# Editing a nanobody against SecA

The target is a sequence from the preprotein translocase subunit SecA of Bacillaceae: MFAVHFFEKKNLLLSQLLNRVPTEGEDLKIKGRKAKVTSVTNVDEKIVHVQVVVETVTKSKFVVDNAKKKKK

The starting binder is a 120-residue nanobody: EVQLAESGGGLVEPGGSLRLSCAASGRTSRILVMGWGRQAPGKQRELVATITDDGEPAYVDSVKGRFTISRDNAKNTVYLQMNSLKPEDTAVYYCNADELTYSGRFPLSWGQGTQVTVSS

Modelled complex:
């Protein structure tokens, strides 16, 4: 069981207790929105920070297809 | 980084209740998540519950319906209300806090622990 804190940049989106840690590149749903894991940091044996990029209602599918581009 | 001080542990009979508190001091940053873990003798530390700064809780299945986490952001204090306690809940309970510093770092702090013993 891990505490997984999901961040978009410095914004905490969600904190969950999970049996597994998400992996880089994985597609997720966070509060009903699609997201992709960009990095995973183990802060502790049981506490993990996961950076994601979240699809917005106004984002185009082209932006999703170019998820490898790292925009600030 | 914050310093964490737990209180409220003790000896209680099965079916009883305890309320744990954990105050954070030395704050130079925003505390994003506070939570509780526990470690029973001979076992690894396990997570119990977390709560975000906007008040969203999460629990492990073994405590759902019996434990309630809450938080007072003005006091930087997290609470764990433990009801319907079982001998299996016997452990040292540790508070934790996950911060965001002004420099963009996310330091994690753990407290020293408070003993909870559930025994007839």
């Amino acid at each position: 069981m891990f505490a997984v804190h999901f961040f978009e940049k410095k914004n905490l989106l969600l904190s969950q207790l999970l049996n597994r840690v998400p992996t880089e590149g994985e597609d997720l749903k966070i509060k009903g929105r699609k997201a992709k894991v960009t990095s995973v940091t183990n802060v502790d044996e049981k506490i993990v920070h996961v950076q994601v990029v979240v699809e917005t209602v106004t984002k185009s599918k082209f932006v999703v297809d170019n998820a490898k581009k790292k925009k600030k | 980084e914050v310093q964490l001080a737990e209180s409220g542990g003790g000896l209680v009979e099965p079916g009883g209740s305890l309320r744990l508190s954990c105050a954070a001091s030395g704050r130079t940053s925003r505390i994003l998540v506070m939570g509780w873990g526990r470690q029973a003798p001979g076992k690894q530390r396990e997570l119990v519950a977390t709560i975000t700064d906007d008040g969203e809780p999460a629990y492990v299945d073994s405590v759902k319906g019996r434990f309630t986490i809450s938080r007072d952001n003005a006091k930087n204090t997290v609470y764990l209300q433990m009801n319907s306690l079982k001998p299996e809940d016997t452990a040292v309970y540790y508070c934790n806090a996950d911060e965001l510093t002004y420099s963009g770092r996310f330091p994690l702090s753990w407290g020293q622990g408070t003993q909870v013993t559930v025994s007839s």

Residues are numbered sequentially along each chain, without antibody numbering. All structures are computed, and every binding outcome is a prediction drawn from the modelled interface.

The site lies mostly on strands. Target Phe7 meets binder Leu32 and Phe106, while target His5 and His49 meet binder Val33 and Asp98, respectively. Target Lys10, Lys31 and Asp44 add charged groups from loops. Each mutant is compared with the parent sequence, the best design up to that point.

## T50M, E56Y, A58F and G104Y

This mutant is predicted to bind far more weakly, and has no reliable modelled pose. Tyr56 cannot keep the salt bridge that Glu56 in CDR2 makes with target Lys31. The other edits enlarge small residues, and may crowd target Leu17 and Lys10.

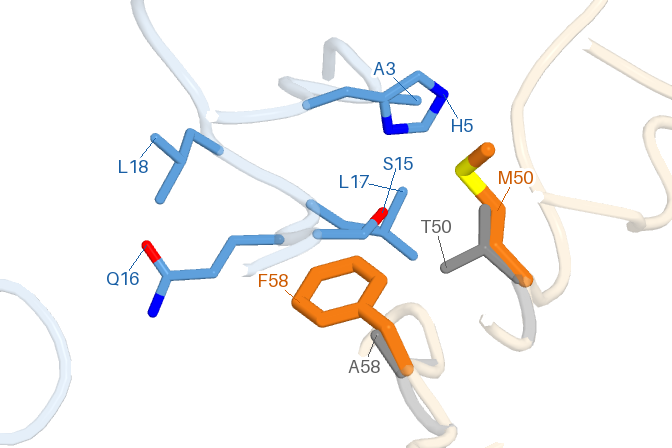
T50M and A58F overlaid on the parent pose near target Ala3, Ser15 and Leu17, with old side chains gray, new ones orange and target residues blue. The close-ups each come from a single predicted structure, whose polar contacts are dashed; the text goes by what most predictions agree on, which may be fewer bonds.

## A58G and Y59E

These CDR2 edits are predicted to be harmless but bring no gain, so the parent sequence stays. Removing the Ala58 methyl group loosens contact with target Leu17, which position 59 only grazes as either tyrosine or glutamate. Neither side chain appears essential.

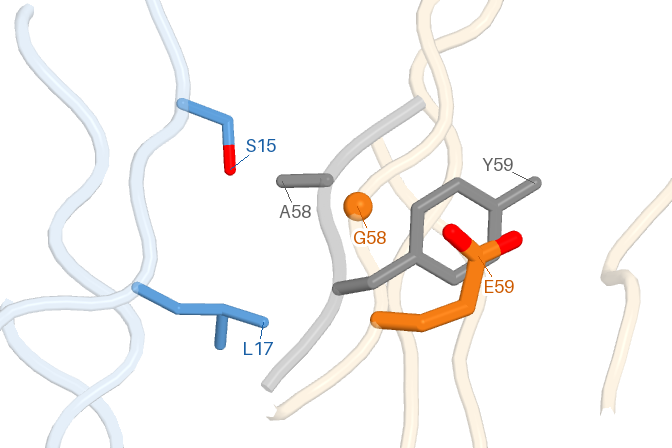
A58G and Y59E beside target Ser15 and Leu17.

## L32Q, V33F and F106L

The combination is expected to reduce affinity sharply, and yields no dependable pose. It alters both binder residues that lie against target Phe7, making one polar, and puts a large ring where Val33 meets target His5. Poorer nonpolar packing or crowding could be responsible.

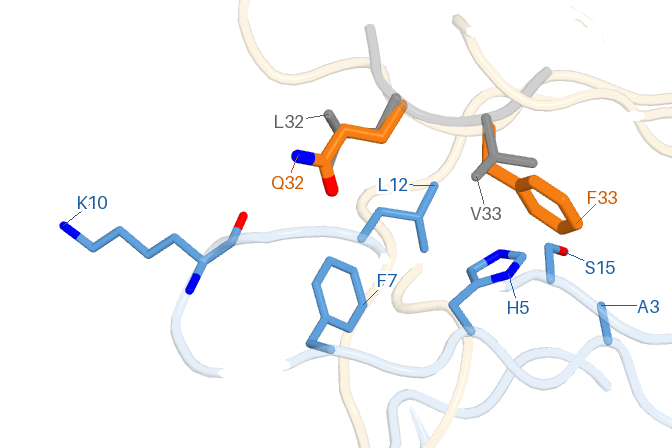
V33F and L32Q overlaid on the parent pose near target His5, Phe7 and Leu12.

## Y102P and F106L

This CDR3 pair is expected to enhance affinity and is carried forward. Leu106 keeps contact with target Phe7 but loses target His49. Meanwhile, the binder's Gly104 backbone gains a hydrogen bond to target Lys10, and its Val33 and Leu47 reach target Leu12 and Ile47, respectively. Position 102 has no persistent contact before or after, though proline may shape the loop. Leu106 is evidently tolerable in this setting.

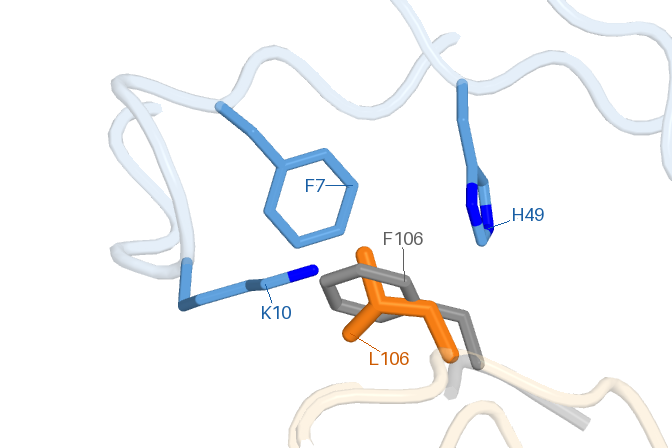
F106L beside target Phe7, Lys10 and His49.

## T50V, Y59P and L108E

The mutant scores far below the parent sequence, with no trustworthy pose. Leu108 in CDR3 rests against target Val43, Asp44 and Ile47, so glutamate plausibly suffers from both nonpolar neighbors and a like charge. The CDR2 edits replace residues that only brush the target, but could disturb the binder's own structure.

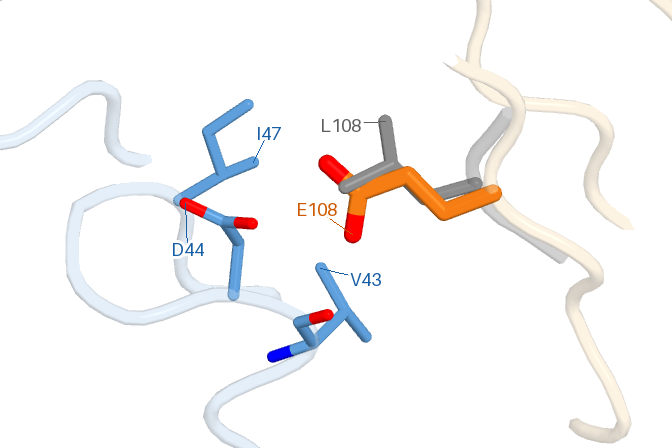
L108E overlaid on the parent pose near target Val43, Asp44 and Ile47.

## L32I, L100A, G104N and L106H

Together these edits are predicted to be very harmful, and the model finds no convincing pose. The replaced leucines cover target Phe7, Leu12 and Lys10, while the Gly104 backbone bonds to that lysine. With so much altered around one patch, no single cause stands out.

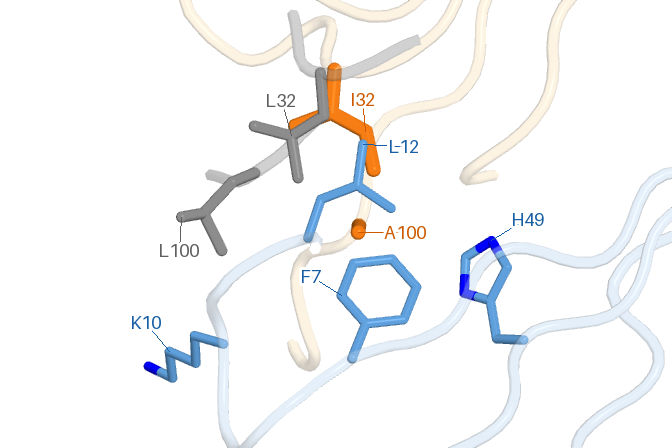
L32I and L100A near target Phe7, Lys10 and Leu12.

## D54A, E99Y, L106F and P107R

This mutant is predicted to bind more tightly and becomes the parent sequence. The restored Phe106 spans target Phe7, Lys10 and His49, where leucine reaches only Phe7. That broader coverage may outweigh contacts lost elsewhere, including the hydrogen bond from binder Asp98 to target His5. The other edited positions make no lasting target contact, though they could contribute indirectly.

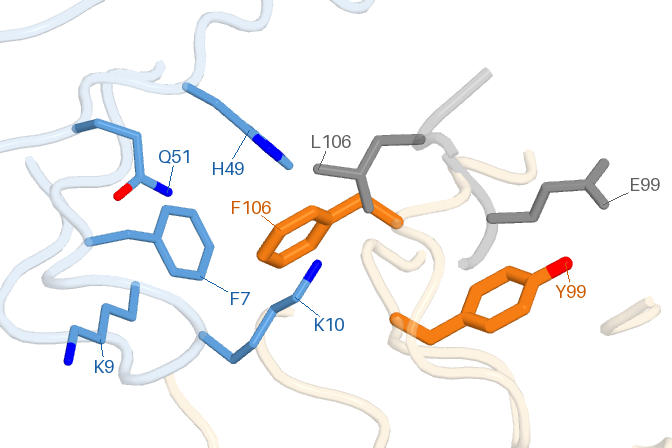
L106F and E99Y near target Phe7, Lys10 and His49.

## L32M, G104Q and F106Q

Affinity is expected to fall with these edits. Met32 adds contact with target Leu12, and Gln104 lies against target Lys10 while keeping its backbone bond. However, Gln106 retains only target His49, losing Phe7 and Lys10. The new contacts apparently cannot make up for the missing ring.

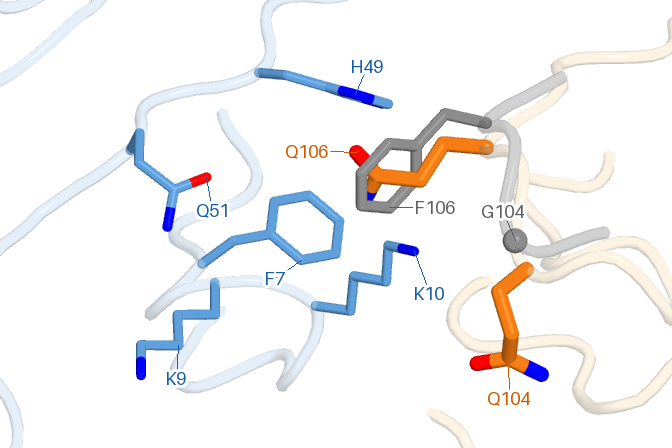
F106Q and G104Q near target Phe7, Lys10 and His49.

## L100R and F106R

The double arginine mutant is predicted to bind much more weakly. Arg100 trades packing against target Lys10 for a hydrogen bond to its backbone. Arg106 bonds to target Gln51 and still meets Phe7 and His49, but leaves Lys10, as does the binder's Gly104 backbone. Positive charges near this lysine seem a poor substitute for nonpolar cover.

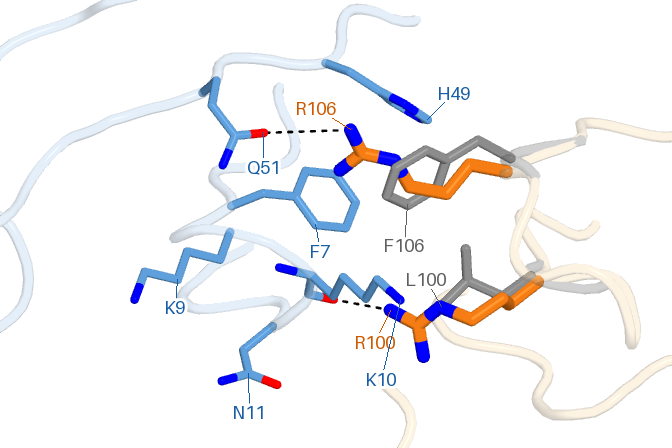
F106R and L100R near target Phe7, Lys10, His49 and Gln51.

## E56D, A58K, D98A and L108P

These edits are expected to reduce affinity greatly. Asp56 keeps its charge but, probably being too short, loses the salt bridge to target Lys31. Ala98 cannot make the side-chain hydrogen bond to target His49, which binder Phe106 also leaves. Pro108 keeps target Val43 but loses Asp44 and Ile47. Lys58 still touches target Leu17.

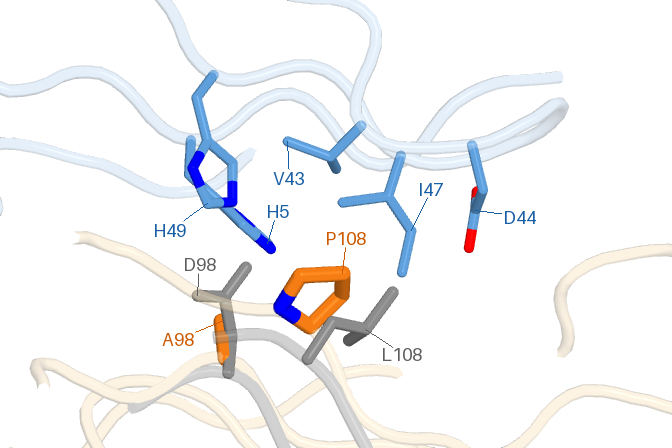
L108P and D98A near target His5, Val43, Ile47 and His49.

## D53G, D98I and L100N

This set scores well below the parent sequence and gives no reliable pose. Ile98 offers no polar group to target His5 and His49, while Asn100 removes nonpolar surface beside target Lys10. Either mismatch could matter, as could Gly53, although Asp53 only skims target Leu12.

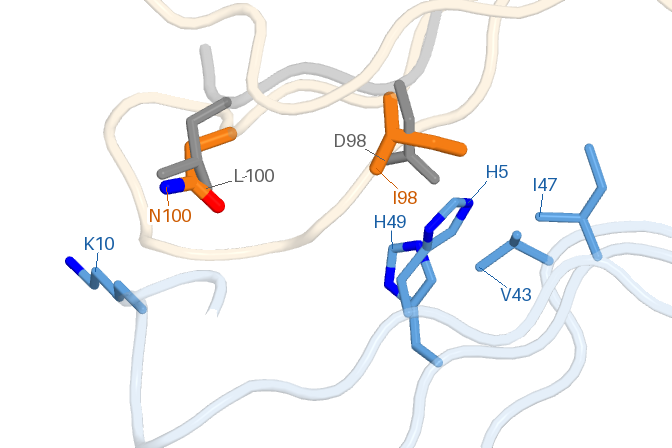
D98I and L100N near target His5, Lys10 and His49.

## L32F, Y59V, D98S and L108V

Predicted affinity is essentially unchanged, and the parent sequence is retained. Ser98 hydrogen-bonds to target His5 and His49, suggesting that polarity matters more here than charge. Val108 loses target Asp44 but keeps Val43 and Ile47. Phe32 extends from target Phe7 to Lys10 and Leu12, and Val59 remains peripheral. Gains and losses may cancel.

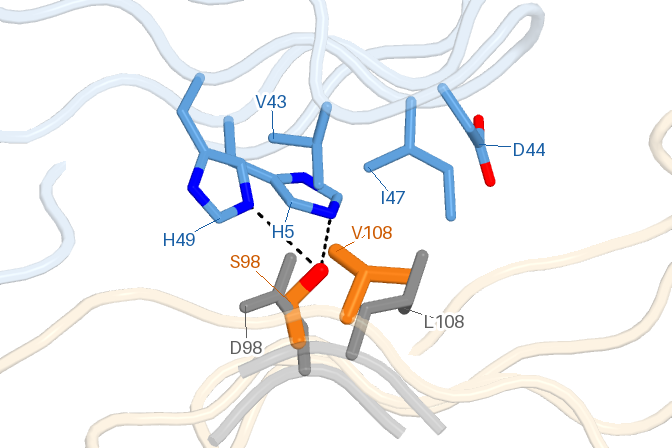
L108V and D98S near target His5, Val43, Ile47 and His49.

## V33A, T101D and G104D

The mutant scores above the parent sequence, and all three edits are kept. The smaller Ala33 in CDR1 still meets target His5, and Asp104 preserves the backbone bond to target Lys10. Asp101 has no stable contact, though added negative charge may suit that lysine's surroundings. Binder Arg30 gains a hydrogen bond to the target Lys10 backbone, Leu47 reaches target Met1, and Thr50 replaces Ala58 against target Leu17, suggesting that the binder settles slightly differently.

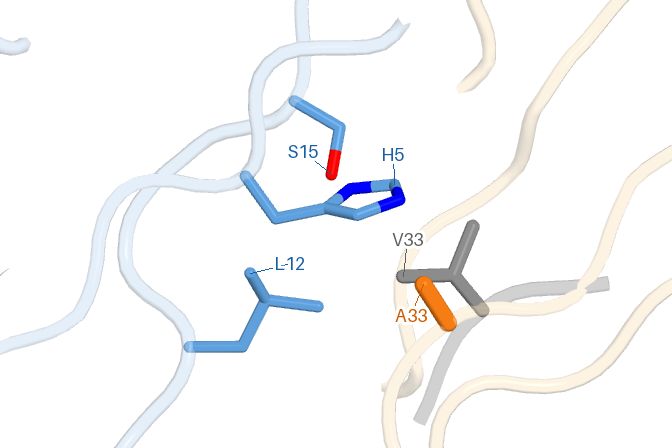
V33A beside target His5, Leu12 and Ser15.

## R30Y, L100N and F106Y

These edits are predicted to be strongly harmful, leaving no credible pose. All replace residues touching target Lys10: Arg30 bonds to its backbone, while Leu100 and Phe106 lie against it. Tyr106 keeps a ring but adds a hydroxyl, whose own effect cannot be separated from the rest.

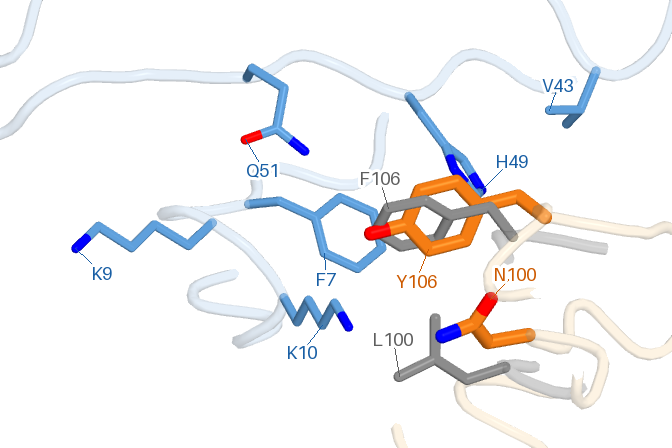
F106Y and L100N near target Phe7, Lys10 and His49.

## T28I, A33V, P57T and P102Y

This mutant is predicted to bind more weakly. Val33 keeps target His5 and adds Leu12, and binder Ala58 regains target Leu17. However, binder Leu47 loses target Met1 and Leu17, and Thr50 also leaves Leu17. The other edited positions stay out of regular contact, but removing two prolines may loosen their loops.

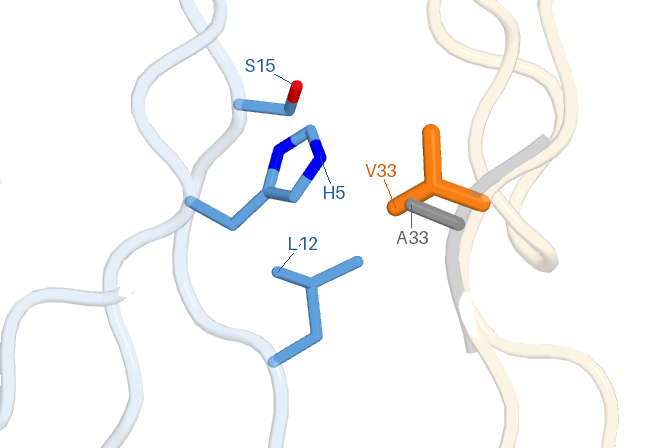
A33V beside target His5, Leu12 and Ser15.

## A33R and L108F

A large drop in affinity is expected for this pair. Arg33 hydrogen-bonds to target His5 and touches Leu12, while Phe108 keeps leucine's partners. Yet binder Leu47 and Thr50 lose target Leu17, and Thr52 loses target Ser15, even as other contacts form. The added bulk may shift the binder, though the contacts alone do not explain so large a drop.

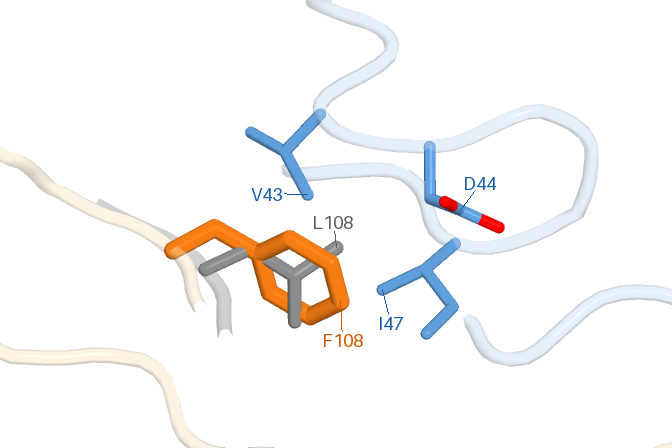
L108F beside target Val43, Asp44 and Ile47.

## The resulting design

The best design carries V33A, D54A, E99Y, T101D, Y102P, G104D and P107R. It has a confidently modelled interface and is predicted to bind far more tightly than the starting nanobody.

Its sequence is: EVQLAESGGGLVEPGGSLRLSCAASGRTSRILAMGWGRQAPGKQRELVATITDAGEPAYVDSVKGRFTISRDNAKNTVYLQMNSLKPEDTAVYYCNADYLDPSDRFRLSWGQGTQVTVSS

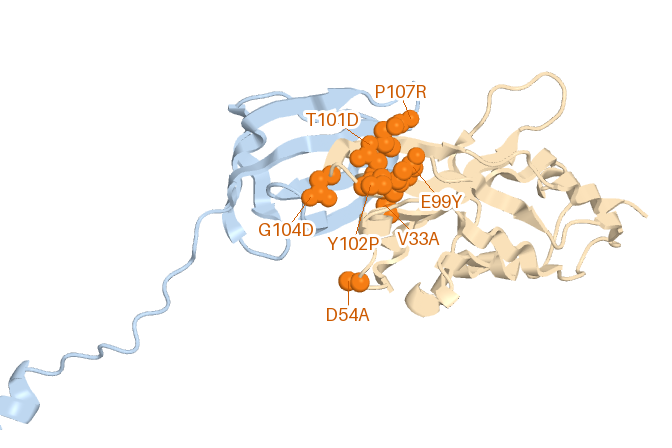
The final complex, with the target pale blue, the binder pale orange and side chains that differ from the start as orange spheres.

## What the target asks of a binder

Because the edits come in groups, each preference is an inference. The predictions favor nonpolar cover around target Phe7 and Lys10, supplied by binder Leu32, Leu100 and Phe106, alongside hydrogen bonds from Arg30 and the backbone at 104. Target His5 and His49 suit a small residue at binder position 33 and a short polar one, aspartate or serine, at 98.

Target Val43 and Ile47 suit leucine or valine at binder position 108, and target Lys31 suits the reach of Glu56. In the binder's framework, Leu47 covers the target's first residues, and Trp110 bonds to target Asp44.

The predictions argue against bulk at binder position 33, polar replacements at 100 or 106, nonpolar ones at 98, and charge or rings at 108. An added hydrogen bond does not appear to repay the loss of a well-fitted nonpolar side chain.